Substitutions in a minibinder against sarcosine oxidase subunit gamma

The site on sarcosine oxidase subunit gamma, from Pseudomonadota, posed a mixed chemical problem. Aliphatic and aromatic side chains lay among aspartates and a stretch of loop, so a binder had to cover nonpolar surface while leaving polar groups either solvated or paired. The starting design, a 63-residue minibinder, faced this site with four strands and their adjoining loops.

Target sequence: MSEAVSALNGAEYEGAVLVQDAGLQGMITLRGDLAGAALGKALHDLCSLAVPAPRRMTSAGTRSALWMSPDELLVLCPYGDAPRLASGLQAALAGEHALVATISDARAMFTLDGASLREVLAKLAPVDMAPGRIEPGEVRRTRLAQVAAAFWLEREGRARVVCFRSVARYVFDILSDAASPDAAVGVFDGR

Starting binder sequence: MSLKEILDRIAEALGSNLTYWKAKNGVERFIIAFKDKEGEEWALMLKVKGDKIEWRLYKLEEQ

Here is the predicted structure of the unmutated complex.
């Protein structure tokens, strides 16, 4: 039996901010009626999470729910818990028009750590990163240099980025280049 | 017309947008993602300083 591996096997780049492959993360897509009582109860009972308001997230311990769209949440949890939680959520929503799927191995996740992370993300995304325009607990589903991604601030100086696994190297490289202190001429490193 | 203005127009012609910034050391970065005629997605990344141009092409795939 093969061991699971994160998209870039823990790759990191230290520049104006530290860019890291976040390692193995449990990720569940949950689509359905976000205002419905059934979805809210399932999320509360199984994950101890409230349904987030638009463009926000909720958290309890190692679990989070991120608002992705009017009918979609991304649920984060420890990697090993995702299959069990997804099965539980699916069972609780069996009578609903809902979709629950584990997507941990279909996505890549990165962390950005450092005071300059707003400037790094502002280079790549069409999002106003100024203080007051996006704050901790807020989520943006957007594009990073034209590829689909979402990011959120966990606290000042700490953000997470999620994208499709198939574009992980591209996203890591553009984050690392945007974090480069002197924009090193000559190469994009093979990260 | 500046290089940025030229590349903005090229990105528009490709149905895309230009991602651009200029580093403190003067090196300009340009990124254009686009689809070829078979529908495959690519990203062209340029680093430009004076008359030196370095570039990299990425093939972008979704699962």
């Amino acid at each position: 039996m093969s061991e699971a591996v994160s998209a870039l096997n823990g790759a990191e780049y230290e520049g104006a901010v530290l860019v890291q492959d976040a390692g193995l993360q449990g990720m569940i897509t949950l689509r359905g009626d976000l205002a419905g009582a059934a979805l809210g109860k399932a999320l509360h009972d199984l994950c101890s999470l409230a349904v987030p308001a638009p463009r926000r997230m909720t958290s309890a311990g190692t679990r989070s729910a991120l608002w992705m769209s009017p009918d979609e949440l991304l649920v984060l949890c420890p990697y090993g818990d995702a299959p069990r939680l997804a099965s539980g959520l699916q069972a609780a929503l069996a009578g609903e028009h809902a979709l629950v799927a584990t997507i941990s191995d279909a996505r890549a996740m990165f962390t950005l750590d450092g005071a300059s992370l707003r400037e790094v993300l502002a280079k790549l995304a069409p999002v106003d990163m100024a203080p007051g325009r996006i704050e901790p607990g807020e989520v943006r589903r957007t594009r990073l240099a034209q590829v689909a991604a979402a990011f959120w601030l966990e606290r000042e100086g700490r953000a997470r980025v999620v994208c499709f696994r198939s574009v992980a190297r591209y996203v890591f490289d553009i984050l690392s280049d945007a974090a480069s202190p002197d924009a090193a001429v000559g190469v994009f490193d093979g990260r | 017309m500046s290089l940025k203005e030229i590349l903005d127009r090229i990105a528009e012609a490709l149905g895309s947008n230009l991602t651009y910034w200029k580093a403190k050391n003067g090196v300009e970065r340009f990124i254009i993602a686009f689809k070829d005629k078979e529908g495959e997605e690519w990203a062209l990344m340029l680093k430009v300083k004076g008359d030196k141009i370095e570039w990299r092409l990425y093939k972008l795939e979704e699962q």

All structures and binding effects here were computed and would need confirming by experiment. Each step was compared with the best design up to that point, called the parent sequence, and every substitution was in the binder.

Step 1. Glu62Ala against the parent sequence: the advantage in predicted binding went to the variant. Glu62, in the binder's C-terminal loop, had only grazed target Phe164 and Ser166, and alanine made no lasting contact. Binder Glu54 also stopped resting on target Gly186. No new contact explained the gain, though removing an unpaired carboxylate near an aspartate-rich site may have helped. Ala62 was carried forward.

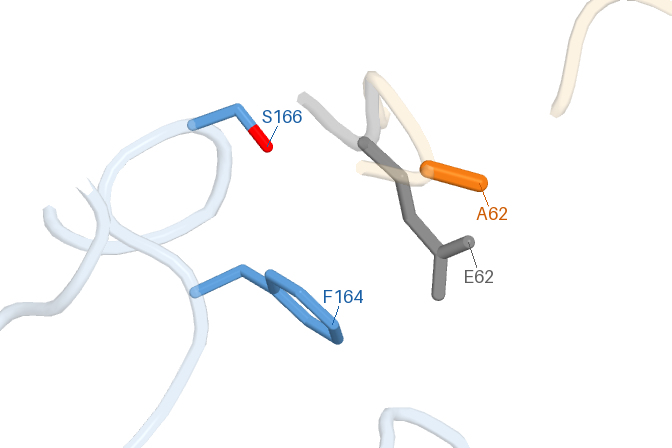
Glu62Ala, with the old side chain in gray, the new one in orange, and target Phe164 and Ser166 in blue. Here and below, any dashes link polar atoms that lie close in one sampled model; the text counts only contacts that most of the models share.

Step 2. The short version for Thr19His was likely no change in binding. In the first strand, threonine had rested on target Ala145. Histidine kept that contact, reached target Leu124 and hydrogen-bonded to the backbone of Lys123. However, binder Trp21 lost target Leu124 and binder Ile31 lost target Ala145, so the larger ring seemed mostly to take over its neighbors' contacts. Thr19 stayed.

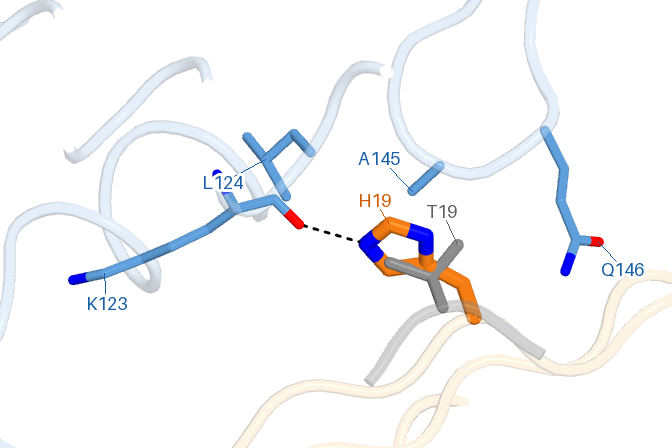
Thr19His with target Lys123, Leu124, Ala145 and Gln146.

Step 3. Thr19Leu, Ile31Phe and Tyr58Leu together were flagged as sharply down in predicted affinity. The variant could not be placed reliably on the target. In the parent sequence, Thr19 had touched target Ala145, Ile31 in the second strand had fitted against target Ala145, Tyr170 and Ile174, and Tyr58 in the fourth had lain on target Tyr170 while hydrogen-bonding to Asp173. Crowding by phenylalanine or loss of the tyrosine hydroxyl could have contributed, but the effects were not separable. None was kept.

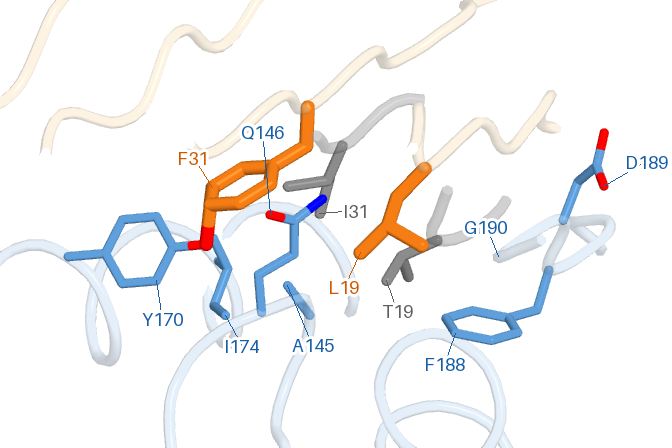
Thr19Leu and Ile31Phe with target residues including Ala145, Gln146, Tyr170 and Ile174.

Step 4. The call for Gln63Tyr was that predicted binding went down. The binder's terminal glutamine had brushed target Phe164 and Ser166, whereas tyrosine settled against Phe164. Pairing two aromatic rings is often favorable, so the contacts did not explain the loss. Gln63 was retained.

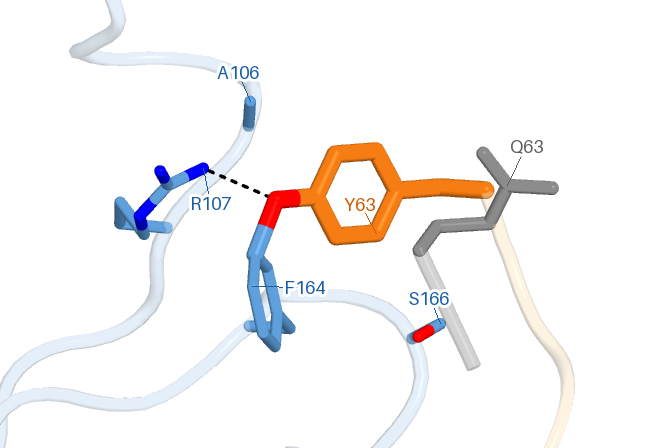
Gln63Tyr with target Ala106, Arg107, Phe164 and Ser166.

Step 5. Trp21Ala against the parent sequence: the parent held a large advantage in computed binding. From the first strand, the indole had spanned target Lys123, Leu124, Asp177 and Ala178, all in helices. With alanine, no dependable bound arrangement emerged. A methyl group presumably covered too little of that surface, and the substitution was dropped.

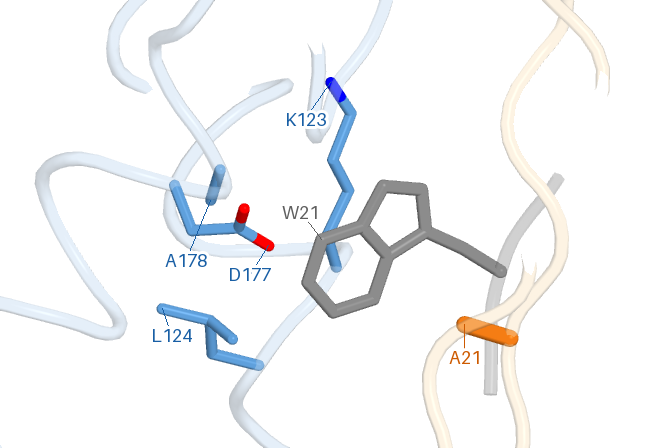
Trp21Ala with target Lys123, Leu124, Asp177 and Ala178.

Step 6. For Asn17Thr, in short, binding was likely unchanged. This loop asparagine had hydrogen-bonded to target Gln146 through its backbone, and threonine also bonded to Gln146. One small polar residue apparently served as well as the other, and Asn17 stayed.

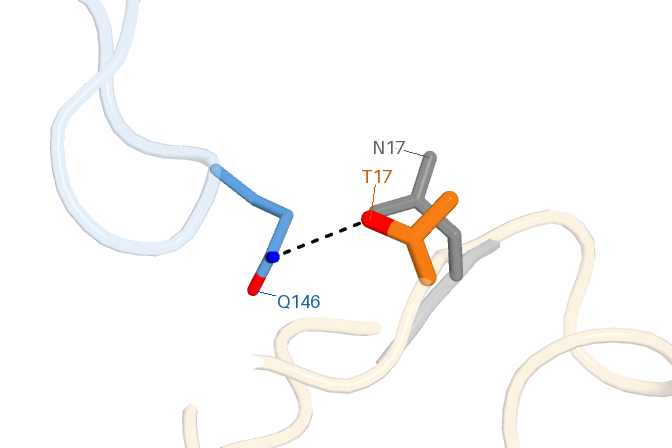
Asn17Thr with target Gln146.

Step 7. Trp21Phe drew a downward flag for predicted affinity. Phenylalanine still lay against target Lys123 and Ala178 but gave up the indole's contacts with Leu124 and Asp177. The penalty was milder than with alanine, suggesting that a smaller, wholly nonpolar ring did part of the job. The parent sequence stood.

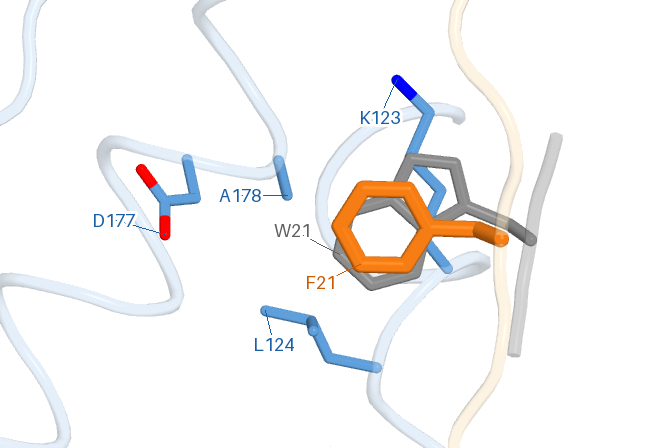
Trp21Phe with target Lys123, Leu124, Asp177 and Ala178.

Step 8. The call on Trp21Tyr, Glu38Asp and Lys49Glu together was that modelled binding went up. Like phenylalanine, tyrosine met target Lys123 and Ala178, but it also hydrogen-bonded to Asp177. Binder positions 38, in a loop, and 49, in the third strand, had no persistent target contact before or after. Elsewhere, binder Arg29 gained a hydrogen bond to the backbone of target Asp182, and binder Lys47 moved its salt bridge from target Asp177 to Asp182. A ring bearing a donor plausibly suited this partly acidic patch, although no single substitution could be credited. All three were carried forward.

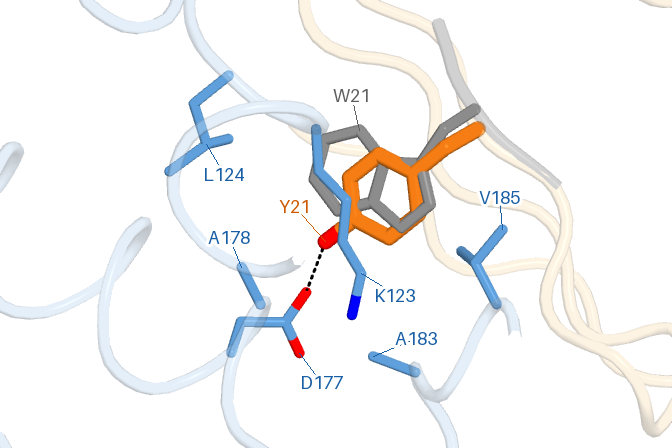
Trp21Tyr with target residues including Lys123, Asp177, Ala178 and Val185.

Step 9. Tyr21Phe, Ala33Pro and Lys35Arg against the parent sequence: predicted binding favored the parent by a wide margin. No trustworthy complex was obtained. Phenylalanine lacked the hydroxyl for bonding to target Asp177, and proline replaced a second-strand alanine that had touched target Gln146. Binder Lys35 had made no regular contact. Proline has no backbone NH and may have disrupted the sheet, but it was not tested alone. The set was discarded.

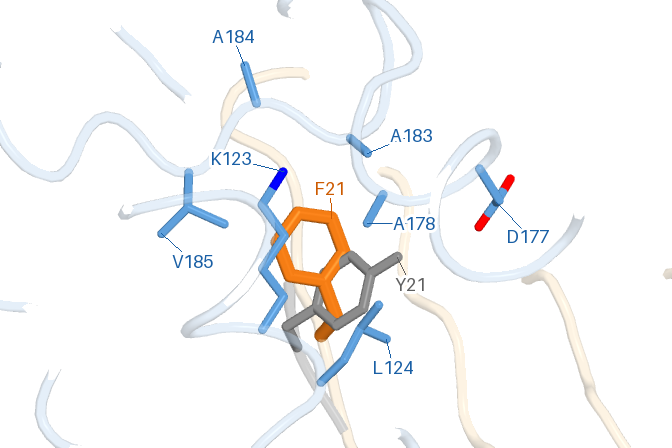
Tyr21Phe, with the variant laid onto the earlier design's pose, beside target residues including Lys123, Asp177 and Ala178.

Step 10. The short version for Lys24Phe was likely worse binding. This loop lysine had shared a backbone-to-backbone hydrogen bond with target Ala184 and leaned on Val185. Phenylalanine instead met target Ala16, Glu119, Val120, Lys123 and Ala179, with its backbone bonded to that of Ser180. The binder shifted, gaining hydrogen bonds to target Gln146 and Lys123 while its Ala23 left target Ala183 and its Arg29 lost the backbone of target Asp182. The ring's new contacts seemed to cost a better alignment along the target loop. Lys24 stayed.

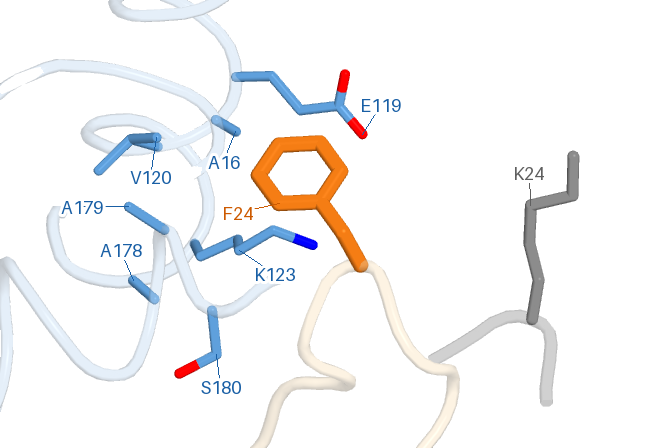
Lys24Phe, with the old binder laid onto the new pose, among target residues including Glu119, Val120, Lys123 and Ser180.

Step 11. Glu41Asn was flagged as up in predicted affinity. Neither residue at this third-strand position held a contact with the target, and binder Tyr21 lost its hydrogen bond to target Asp177, which suggested that the bond was dispensable. The contacts left the gain unexplained. Less negative charge facing an acidic site was one possibility, though step 8 had improved while making the binder more negative. Asn41 was carried forward.

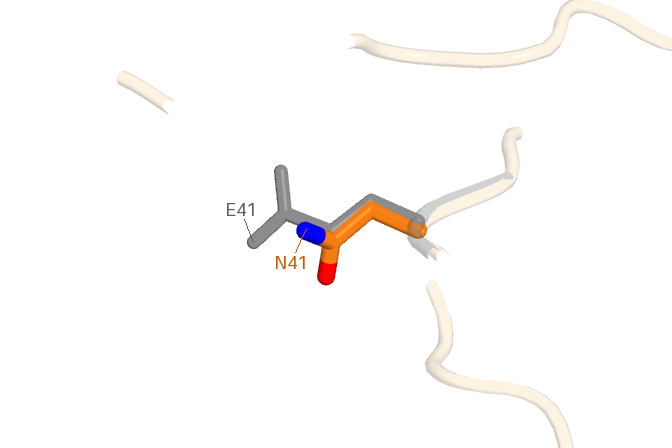
Glu41Asn, with no target residue near enough to be drawn.

Step 12. The call for Thr19Ala, Arg29Lys and Ile31Asn was that expected binding fell steeply. The variant found no convincing position on the target. Arg29, in the second strand, had formed salt bridges with target Asp177 and Asp182 and hydrogen bonds to Ser180 and the Asp182 backbone, a network that lysine's single amine would struggle to reproduce. Alanine trimmed a side chain lying on target Leu124 and Ala145, while asparagine put an amide where isoleucine had met target Ala145, Tyr170 and Ile174. Any of these could have mattered, and none was kept.

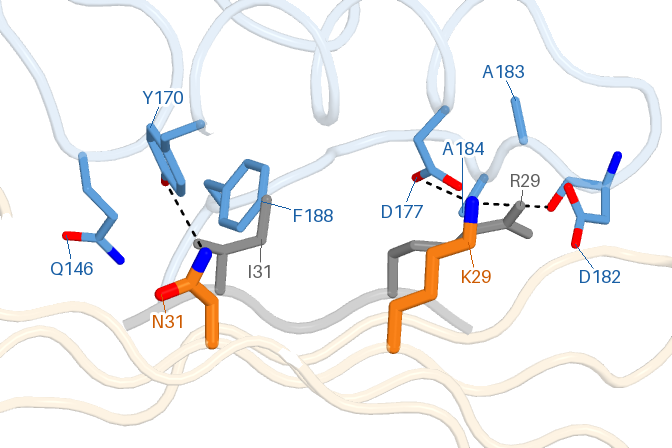
Arg29Lys and Ile31Asn with target residues including Tyr170, Asp177 and Asp182.

Step 13. Lys22Gly against the parent sequence: a large advantage in predicted binding went to the parent. Lys22 had made only glancing contact with target Val185, yet the glycine variant gave no reliable complex. So small a contact hardly explained this. Flexible glycine may instead have loosened the first strand, which carried binder Thr19 and Tyr21. Lys22 was retained.

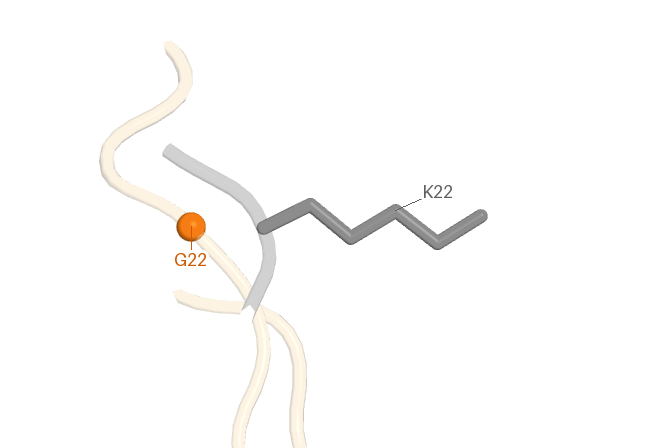
Lys22Gly, with no target residue within drawing range.

Step 14. Lys24Phe with Lys47His, in brief, likely bound much worse. Phe24 lost the hold on target Ala184 and Val185 and only skimmed Pro181. In the third strand, His47 exchanged lysine's salt bridge with target Asp182 for a hydrogen bond to Asp177. The binder moved, its Tyr21 regained a bond to target Asp177, and its Arg29 lost the salt bridge to target Asp182. Release of the target loop was a plausible cause. Lys24Phe alone had cost less, hinting that histidine added to the damage, although the parent sequence had since changed. Neither was kept.

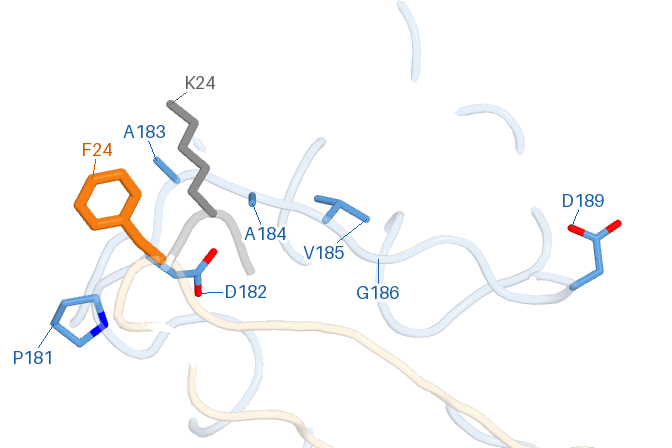
Lys24Phe with target residues including Pro181, Asp182, Ala184 and Val185.

Step 15. For Arg29Asn, the flag on computed affinity pointed far down. Arginine had engaged target Asp177, Ser180, Asp182 and Ala183, whereas the short, neutral asparagine held none of them. As the binder shifted, its Lys24 let go of target Ala184 and Val185, and its Lys47 switched from target Asp182 to Asp177. New hydrogen bonds from binder Thr19 and Tyr21 did not compensate. The reach and charge of arginine appeared to anchor the surrounding contacts, and Arg29 stayed.

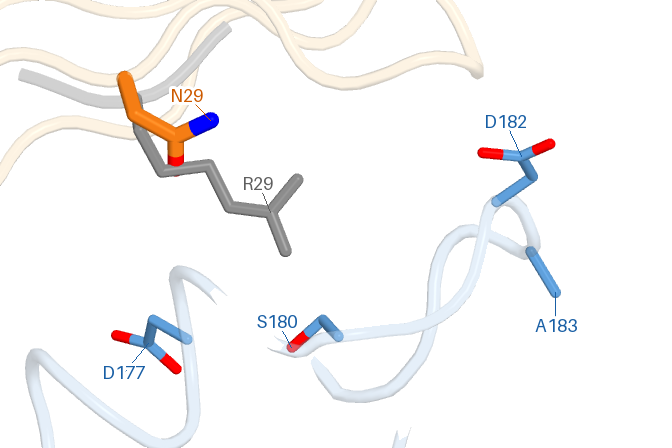
Arg29Asn with target Asp177, Ser180, Asp182 and Ala183.

Step 16. The call on Val27Ile and Ala33Thr, both in the second strand, was that predicted binding rose. Valine had scarcely reached target Asp182, and the longer isoleucine rested against it. Threonine kept alanine's contact with target Gln146, and binder Leu60 picked up target Val147. Both new residues were beta-branched and a little larger, so they may have filled space while suiting the strand, though their shares were unknown. Both were carried forward.

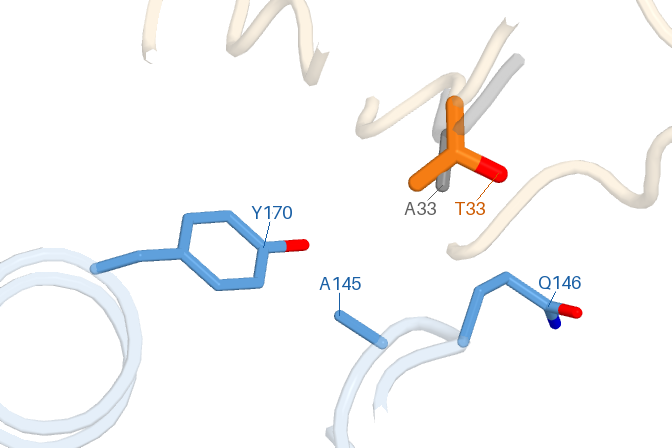
Ala33Thr with target Ala145, Gln146 and Tyr170.

Step 17. Lys47Met against the parent sequence: modelled binding strongly favored the parent. Methionine gave up the salt bridge to target Asp182 and lay against Phe188. The binder shifted and made a few new contacts, but its Ala23 and Lys24 came away from target Ala183, Ala184 and Val185. As in the histidine variant, losing lysine's charge coincided with losing the backbone pairing, suggesting that the salt bridge helped align the two loops. Lys47 was retained.

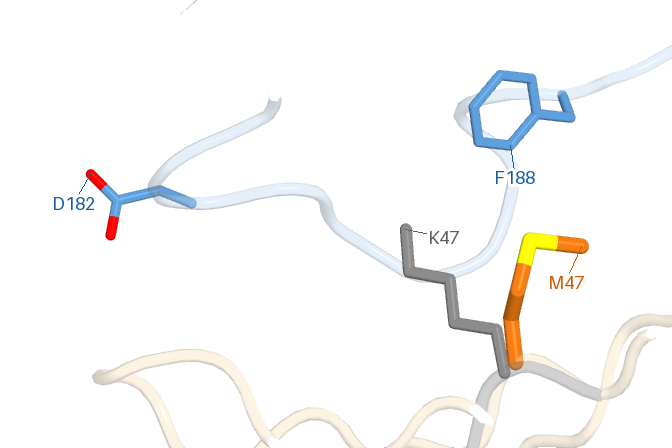
Lys47Met with target Asp182 and Phe188.

The best design overall was the variant from step 16, carrying Trp21Tyr, Val27Ile, Ala33Thr, Glu38Asp, Glu41Asn, Lys49Glu and Glu62Ala. It was predicted to bind far better than the start, and its interface was modelled with confidence.

Final binder sequence: MSLKEILDRIAEALGSNLTYYKAKNGIERFIITFKDKDGENWALMLKVEGDKIEWRLYKLEAQ

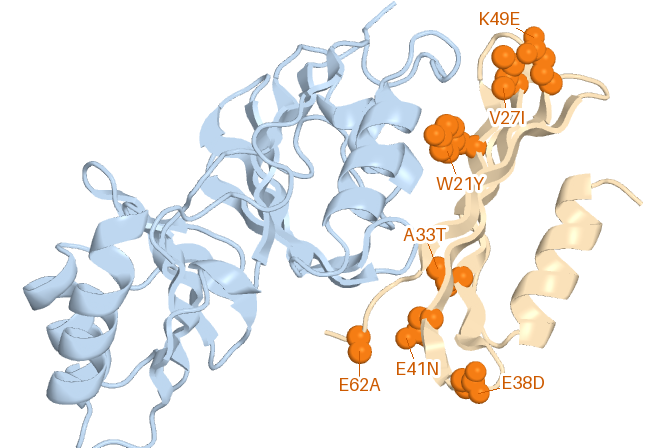
The whole final complex, with the target in pale blue, the binder in pale orange, and side chains that differ from the start as orange spheres.

The predictions favored long, positively charged side chains facing the target's aspartates: binder Arg29 paired with Asp177 and Asp182, and binder Lys47 with Asp182. Binder Arg56, never varied, paired with target Asp173. They also favored an aromatic ring at binder position 21, tyrosine in the best design, over target Lys123 and Ala178, and Lys24 with its backbone bonded to target Ala184. Binder Ile31, Met45, Tyr58 and Leu60 covered the patch around target Tyr170 and Ile174, though none was tested alone, and beta-branched residues at binder positions 27 and 33 were favored as a pair. The predictions disfavored removing the charge at binder position 29 or 47, alanine or phenylalanine at 21, aromatic replacements at 24 or 63, glycine at 22 and, less certainly, proline within a strand.